A methionine in a loop between helices sat at the heart of the site, flanked by small alanine and glycine residues and approached by both chains of an antibody Fv. The target was a lysozyme inhibitor LprI-like N-terminal domain-containing protein from Acinetobacter. All structures and binding effects described here were predicted, not measured.

Target sequence: MMKYLTNLIFYAFLSTSICSIAYAKCNQTDQLQTYSCMEQQLKTDKVKMNKIYQRIYQQYDAKNKALLEKAQKAWLSYRDAQCTELTGSLYYGAMGLASGFAHLDCEMNATQFRLKELTSLLEGQ

Starting Fv: VH: QITLKESGPTLVKPTQTLTLTCTFSGFSLSSSRVGVSWIRQPPGKALEWLASIYHYGFNKNNPSLKSRLTVTKDTSKNQVVLTMTNMDPVDTATYYCARLGFTSYGISYMDVWGQGTLVTVSS VL: DIQMTQSPSSLSTSVGDRVTITCRASQGINNSLAWYQQKPGKAPKLLIYAASNLQSGVASRFSGSGSGTDFTFTISSLQPEDVATYFCQQLYKAPPTFGQGTKLEIK

The predicted pose of the binder on its target:
Amino acid sequence: MMKYLTNLIFYAFLSTSICSIAYAKCNQTDQLQTYSCMEQQLKTDKVKMNKIYQRIYQQYDAKNKALLEKAQKAWLSYRDAQCTELTGSLYYGAMGLASGFAHLDCEMNATQFRLKELTSLLEGQ
Amino acid sequence: QITLKESGPTLVKPTQTLTLTCTFSGFSLSSSRVGVSWIRQPPGKALEWLASIYHYGFNKNNPSLKSRLTVTKDTSKNQVVLTMTNMDPVDTATYYCARLGFTSYGISYMDVWGQGTLVTVSS
Amino acid sequence: DIQMTQSPSSLSTSVGDRVTITCRASQGINNSLAWYQQKPGKAPKLLIYAASNLQSGVASRFSGSGSGTDFTFTISSLQPEDVATYFCQQLYKAPPTFGQGTKLEIK
């Protein structure tokens, strides 16, 4: 059961053009332009994620609001640990834009996955 | 016109904490693909990089000073703040902030510097 | 850390002379090297970035060349206003490090 879900997620992630479409839309010969495009996409995804979170929050009773808050706080801690601390350590040495690209890619992937999770919670109502 | 200016105390006693503010204009960390770096120069000695901070707060601190350094930003005020704990006479230097820019191929450079501020640490 | 070694440490020459300063990195840095001018009591001024690119507003008598570990900075014809200390900086790998500088004087 867990193995099938892992494989399904893995194939969806590898075969999906969601990251490739966003990267292809942003892929420019000028790295500053590519970086700026990715920053804007991340800002858009964060706004969308926050709006869906707020809609779920408004629909939930006090018990489920508290559980949603707990889950979101844990996710924010995970994203910061993964994308800022771990990725920052792995790319600390790079003085050019490579460390910025690594950070944006990490946050975009985490945010896009969280958006799917929150959308399922909203639509499951 | 891009400018940066360092501000803060010019005289600090040993063991005290130094707080310096870099105030800049002509660019923004929220909308530009640039960073701000802190660099110091002891009298008659080579320049030493202290830290760099970017739009997304992807900070890099000099590991020789890492436990003593904190760099934060206030994007709405166009300010970057350096905090350095446990000051010692060997930390006497001119402190600069500079804009960290990038080429279209992602190579970095420090293109505009503040005038610098001399911080003297006297025992 | 990547160490940057400049040569010479000081230089005294005449107006109109060609000046050459070298910078050697302890390991390869591709072309991630900058050259700065610093006059007494003043902040550094960027002259050359990415080893060979002239910064906007900088006189064309200044140039840079090299890649990998060996870099050269040249003033084609020295002017009186060029009296300063010159230093290189690698921006390839953190911590970005500076050369010790070359003090340039006019006879």

Below, H: and L: mark the binder's heavy and light chains, and unprefixed residues belong to the target. Numbering runs sequentially along each chain.

At the start, CDR-H3 and CDR-L3 met around Met95, while CDR-H1 faced the helix bearing Tyr35 and CDR-H2 reached from Tyr92 to His103. Each mutant was made from the incumbent, the best design so far, and compared with it.

The first mutant combined H:p.Tyr54Val and H:p.Phe102Val, which were predicted to weaken binding. H:Tyr54 in CDR-H2 had grazed Met95, and H:Phe102 in CDR-H3 had rested on Gly96 and Leu97. Valines probably lacked the reach of these rings, but the mutant could not be placed reliably, and neither swap could be blamed alone.

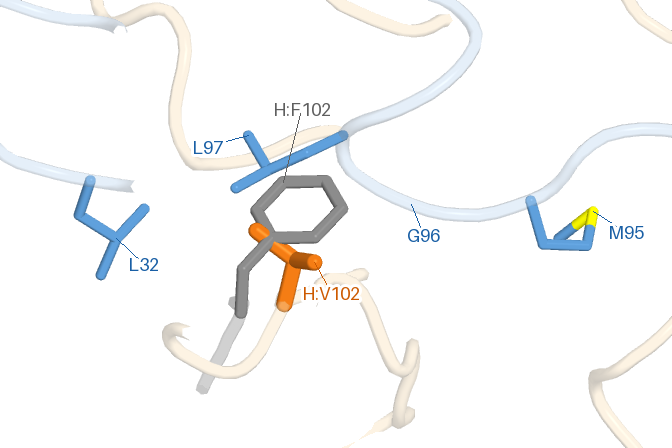
H:p.Phe102Val beside Met95, Gly96 and Leu97, with the old side chain gray, the new one orange and target residues blue. Here and below, any dashes link polar atoms that lie close in one sampled model; only those that persist from model to model count as bonds in the text.

Predicted affinity after H:p.Lys60Ile and H:p.Thr103Gly was reduced. H:Lys60 in CDR-H2 had hydrogen-bonded to Ser99 and the backbone of Tyr92 and Ala94, while H:Thr103 in CDR-H3 had only brushed Leu32. An isoleucine side chain cannot make such bonds, and glycine may have loosened its loop, although no dependable model of the complex emerged.

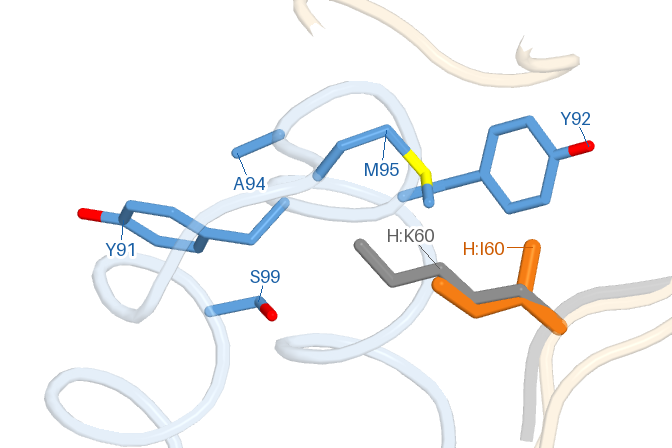
H:p.Lys60Ile, overlaid on the earlier pose, near Tyr92, Ala94 and Ser99.

Given L:p.Leu91Phe, the mutant was expected to fall short of the incumbent. This CDR-L3 leucine had made only glancing contact with Met95. A ring may have crowded the loop, but with the mutant's placement uncertain, the contacts did not explain the loss.

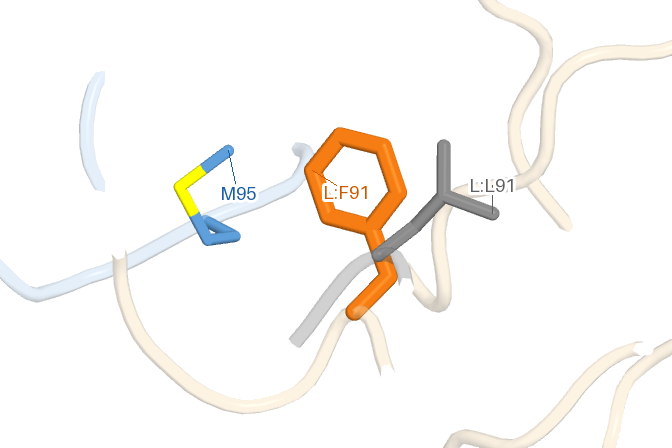
L:p.Leu91Phe beside Met95.

Together, L:p.Tyr92Ser and L:p.Pro96Ile weakened modelled binding. In CDR-L3, L:Tyr92 had skimmed Gly93 through Met95, and L:Pro96 had lain against Met95. Losing both an aromatic ring and a rigid proline could have reshaped the loop, but no trustworthy geometry was obtained. The starting design remained the incumbent.

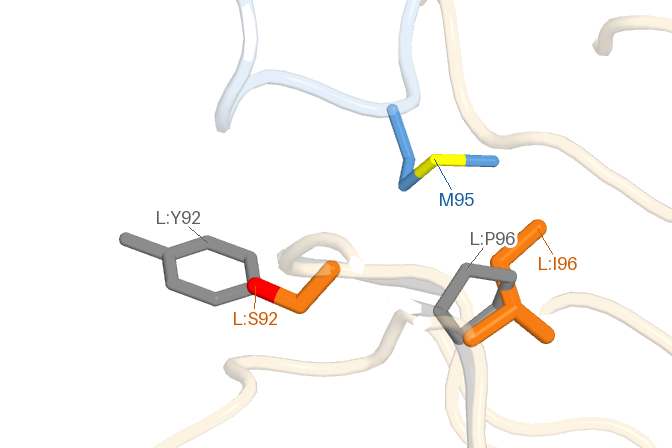
L:p.Tyr92Ser and L:p.Pro96Ile, overlaid on the earlier pose, near Met95.

Computed affinity after H:p.Arg33Leu was greatly improved. The CDR-H1 arginine had lain along Leu32, Tyr35 and Ser36 and formed a salt bridge with Glu39. Leucine gave up that bridge and nestled against Tyr35 and Leu97, while H:His55 gained contact with Tyr35 and H:Tyr56 with Ser99. This largely hydrophobic patch apparently suited a compact nonpolar side chain better than a charged one, which is costly to strip of water. The mutant became the incumbent.

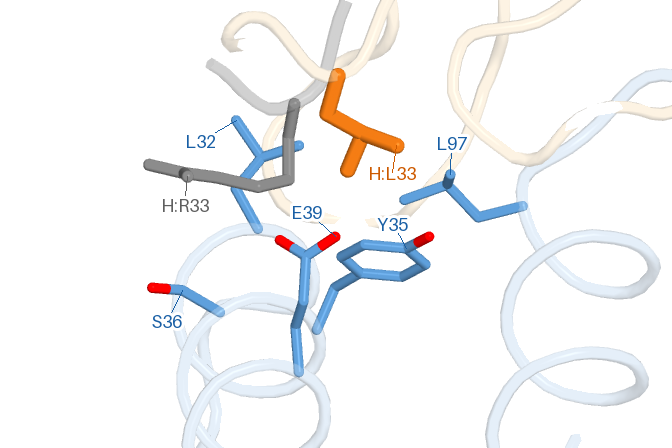
H:p.Arg33Leu among Leu32, Tyr35, Glu39 and Leu97.

With H:p.Phe58Asn, the next mutant was expected to bind far less well than the incumbent. The CDR-H2 phenylalanine had covered Thr84, Thr87, Gly88, Ser99 and His103. Asparagine scarcely reached Gly88 and Ser99, and H:Tyr56 lost its packing against Ser99. A small polar amide seemed a poor substitute for a broad ring across this helical surface.

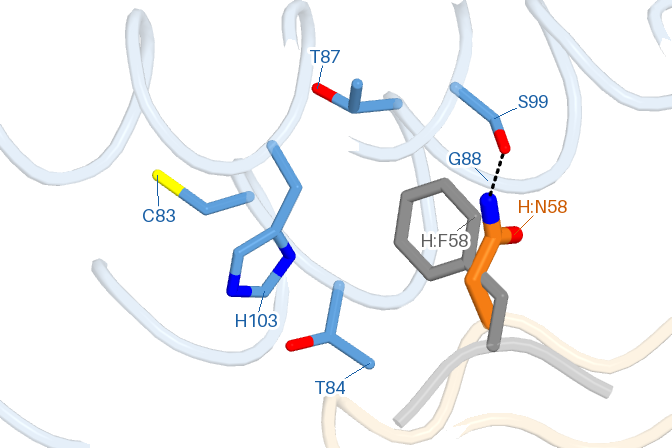
H:p.Phe58Asn facing Thr84, Thr87, Gly88, Ser99 and His103.

The pair H:p.Tyr56Ser and H:p.Lys60Trp sharply weakened predicted binding. H:Tyr56 had contacted Tyr35, Ser99, Gly100 and His103 and hydrogen-bonded to Ser99, while H:Lys60 had held the target loop's backbone. One swap removed a ring and the other replaced a flexible amine with bulk. Either could have mattered, and the new contacts could not be assigned.

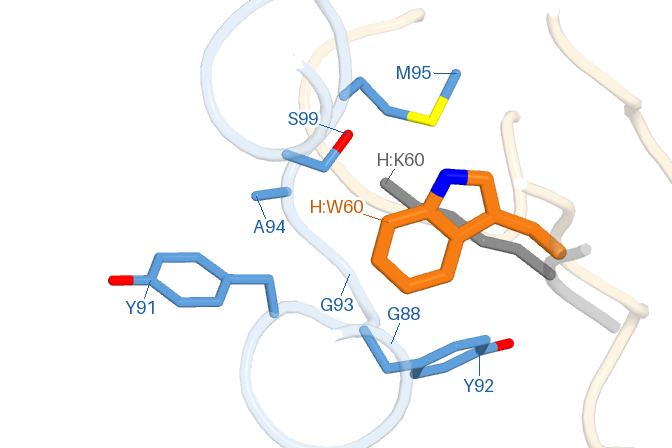
H:p.Lys60Trp near Tyr91, Tyr92, Ala94 and Ser99.

Modelled affinity after H:p.Thr103Arg and L:p.Pro96Val was much reduced. A long, charged side chain replaced the threonine near Leu32, and the proline against Met95 was again removed. Without a credible arrangement of the complex, the cause stayed unresolved.

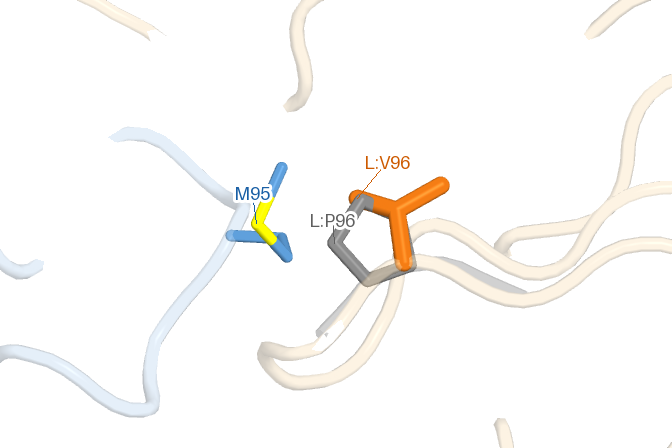
L:p.Pro96Val, overlaid on the earlier pose, beside Met95.

Given H:p.Tyr56Trp, the mutant was expected to surpass the incumbent in binding. Tryptophan kept the tyrosine's partners, including a hydrogen bond to Ser99, and also reached Leu97. Nearby, H:Leu33 gained contact with Leu32. The larger indole probably filled more of the space between the helices while still offering a polar group. This swap was carried forward alongside H:p.Arg33Leu.

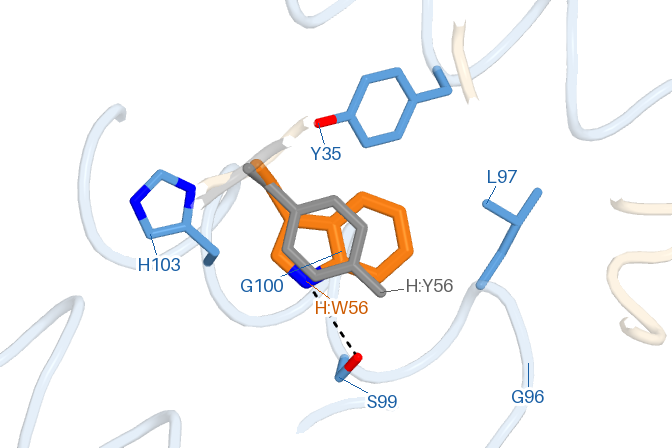
H:p.Tyr56Trp among Tyr35, Leu97, Ser99, Gly100 and His103.

The swap H:p.Tyr54Ile was predicted to weaken binding greatly. Tyrosine had touched Ala94 and Met95 only lightly, and isoleucine made no consistent contact. H:His55 lost its packing against Tyr35, although hydrogen bonds appeared from H:Lys60 to Tyr91 and from L:Tyr92 to Met95. So large a penalty suggested that the ring supported its CDR-H2 neighbours more than its own contacts implied.

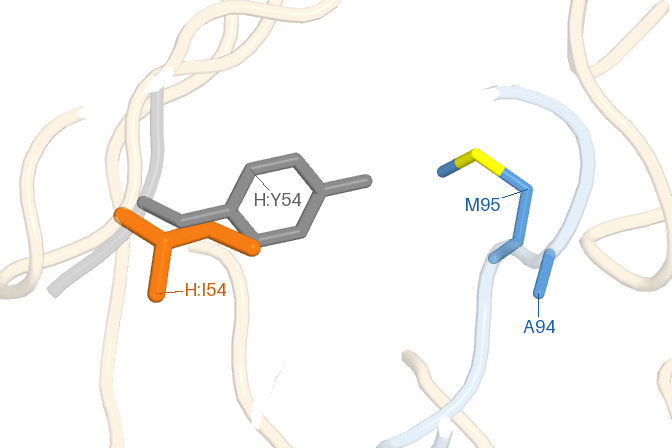
H:p.Tyr54Ile beside Ala94 and Met95.

After H:p.Lys60Val and L:p.Tyr92Pro, computed affinity was reduced. Valine still leaned on the target's Tyr92 but lacked lysine's bonds to the Tyr92 and Ala94 backbone. The new proline made a main-chain hydrogen bond with Met95, while L:Lys93 lost touch with Gly93. The missing amine was a plausible cause, though the pairing prevented a firm attribution.

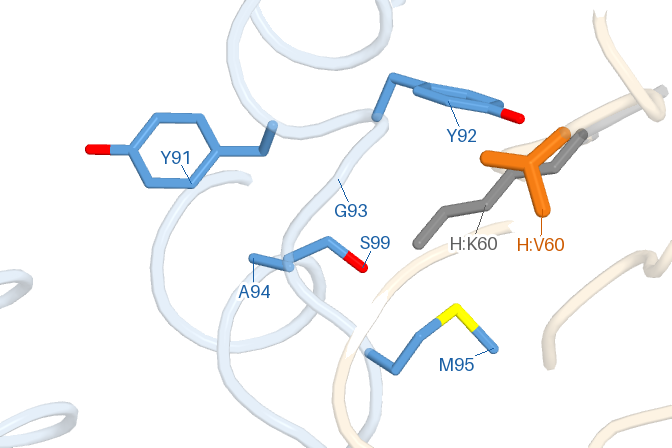
H:p.Lys60Val near Tyr92, Ala94 and Ser99.

Carrying L:p.Ala94Asn, the mutant was expected to fall far short of the incumbent. The CDR-L3 alanine had fitted against Tyr92 and Gly93, with a main-chain hydrogen bond to the latter. Asparagine kept these, touched Met95 and bonded to the Tyr92 backbone. H:Lys60 also gained bonds, while L:Lys93 lost its Gly93 contact. These changes did not account for the result, but burying an amide in a tight space may have cost more than the new bonds repaid.

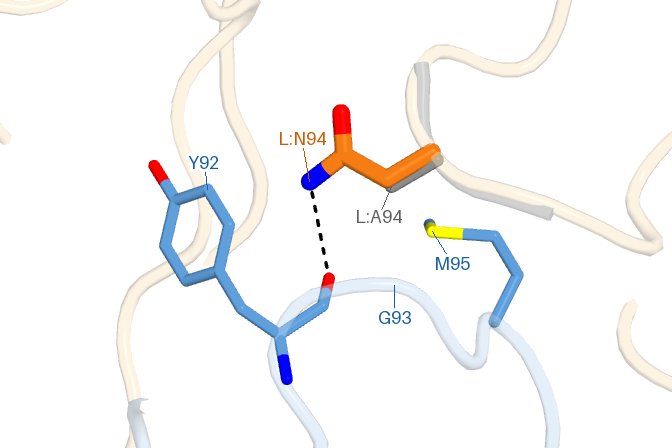
L:p.Ala94Asn against Tyr92, Gly93 and Met95.

On its own, L:p.Pro96Phe strongly weakened modelled binding. Unlike the proline against Met95, phenylalanine found no stable partner. L:Tyr92 gained packing against Met95, but L:Ala94 lost its hold on Gly93 and H:Ser108 its bond to the Met95 backbone. Proline probably shaped this part of the interface, consistent with both earlier pairs that replaced it.

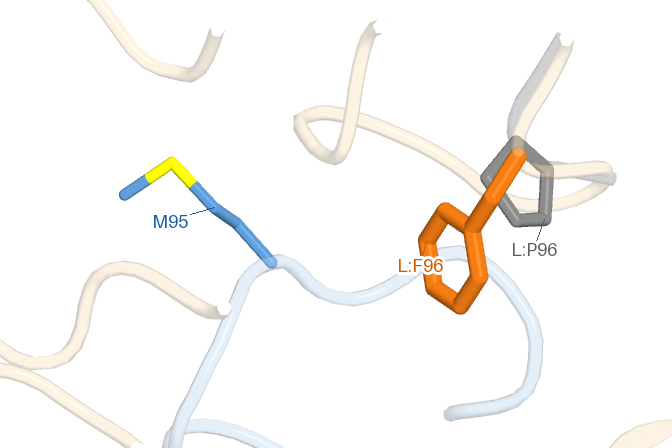
L:p.Pro96Phe beside Met95.

Predicted affinity after H:p.Tyr105His was essentially unchanged. Both residues hydrogen-bonded to Gln31 through the CDR-H3 backbone, which likely explained why the side chain mattered little. L:Tyr92 gained a main-chain bond with Met95 without evident benefit, and the incumbent stayed.

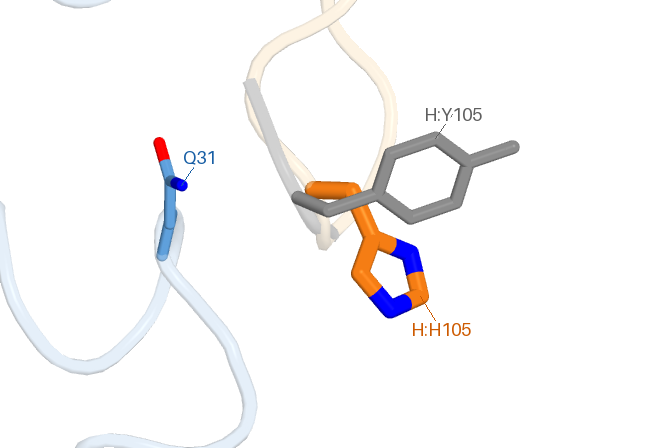
H:p.Tyr105His beside Gln31.

Given H:p.Ser108Pro and L:p.Lys93Thr, the mutant was expected to bind better than the incumbent. In CDR-H3, proline traded serine's bond to the Met95 backbone for packing against Met95 and Gly96. In CDR-L3, threonine hydrogen-bonded to the backbone of Gly93, which lysine had simply rested against. H:Tyr54 and H:Lys60 gained bonds to the backbone of Met95 and Tyr91, respectively. The pair seemed to fit the target loop more closely, though neither swap could be credited separately. Both were kept.

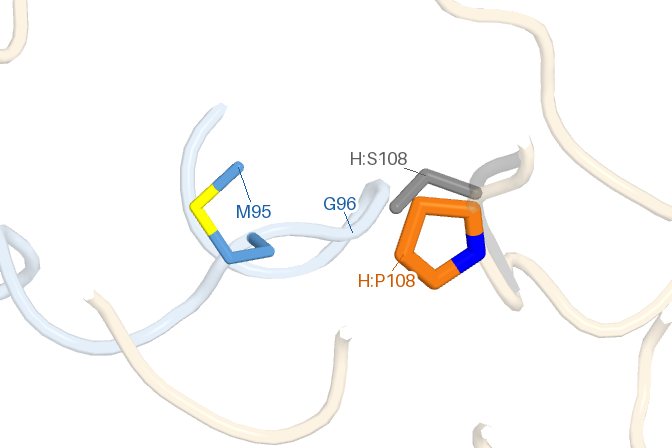
H:p.Ser108Pro beside Met95 and Gly96.

The best design overall thus carried H:p.Arg33Leu, H:p.Tyr56Trp, H:p.Ser108Pro and L:p.Lys93Thr, and was predicted to bind far better than the start, with a confidently modelled interface.

Final Fv: VH: QITLKESGPTLVKPTQTLTLTCTFSGFSLSSSLVGVSWIRQPPGKALEWLASIYHWGFNKNNPSLKSRLTVTKDTSKNQVVLTMTNMDPVDTATYYCARLGFTSYGIPYMDVWGQGTLVTVSS VL: DIQMTQSPSSLSTSVGDRVTITCRASQGINNSLAWYQQKPGKAPKLLIYAASNLQSGVASRFSGSGSGTDFTFTISSLQPEDVATYFCQQLYTAPPTFGQGTKLEIK

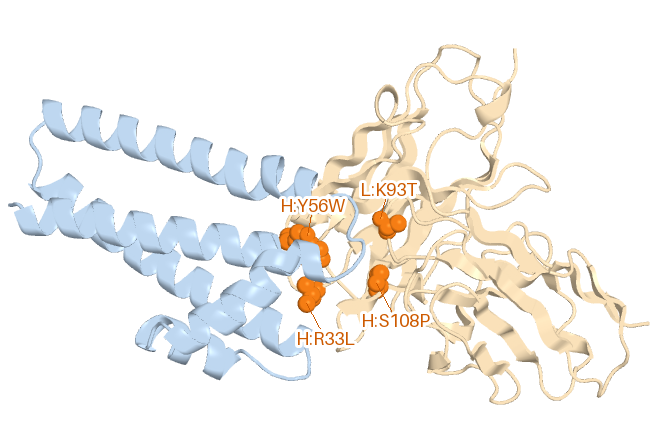
The final complex, with the target pale blue, the binder pale orange and side chains that differ from the start as orange spheres.

On the target's helices, the predictions favored hydrophobic coverage: leucine at H:33 against Tyr35 and Leu97, tryptophan at H:56, and phenylalanine at H:58 over Gly88 and His103. Around the Met95 loop, they favored tyrosine at H:54, a small alanine at L:94 and proline at L:96. Paired swaps also supported, less directly, proline at H:108, phenylalanine at H:102, and side chains that donate hydrogen bonds to the target's backbone, namely lysine at H:60 and threonine at L:93. H:105, which made its contact through the main chain, tolerated histidine. The models argued against shrinking the CDR-H2 aromatics, adding bulk at L:91, L:94 or L:96, and keeping the Glu39 salt bridge at the expense of nonpolar fit.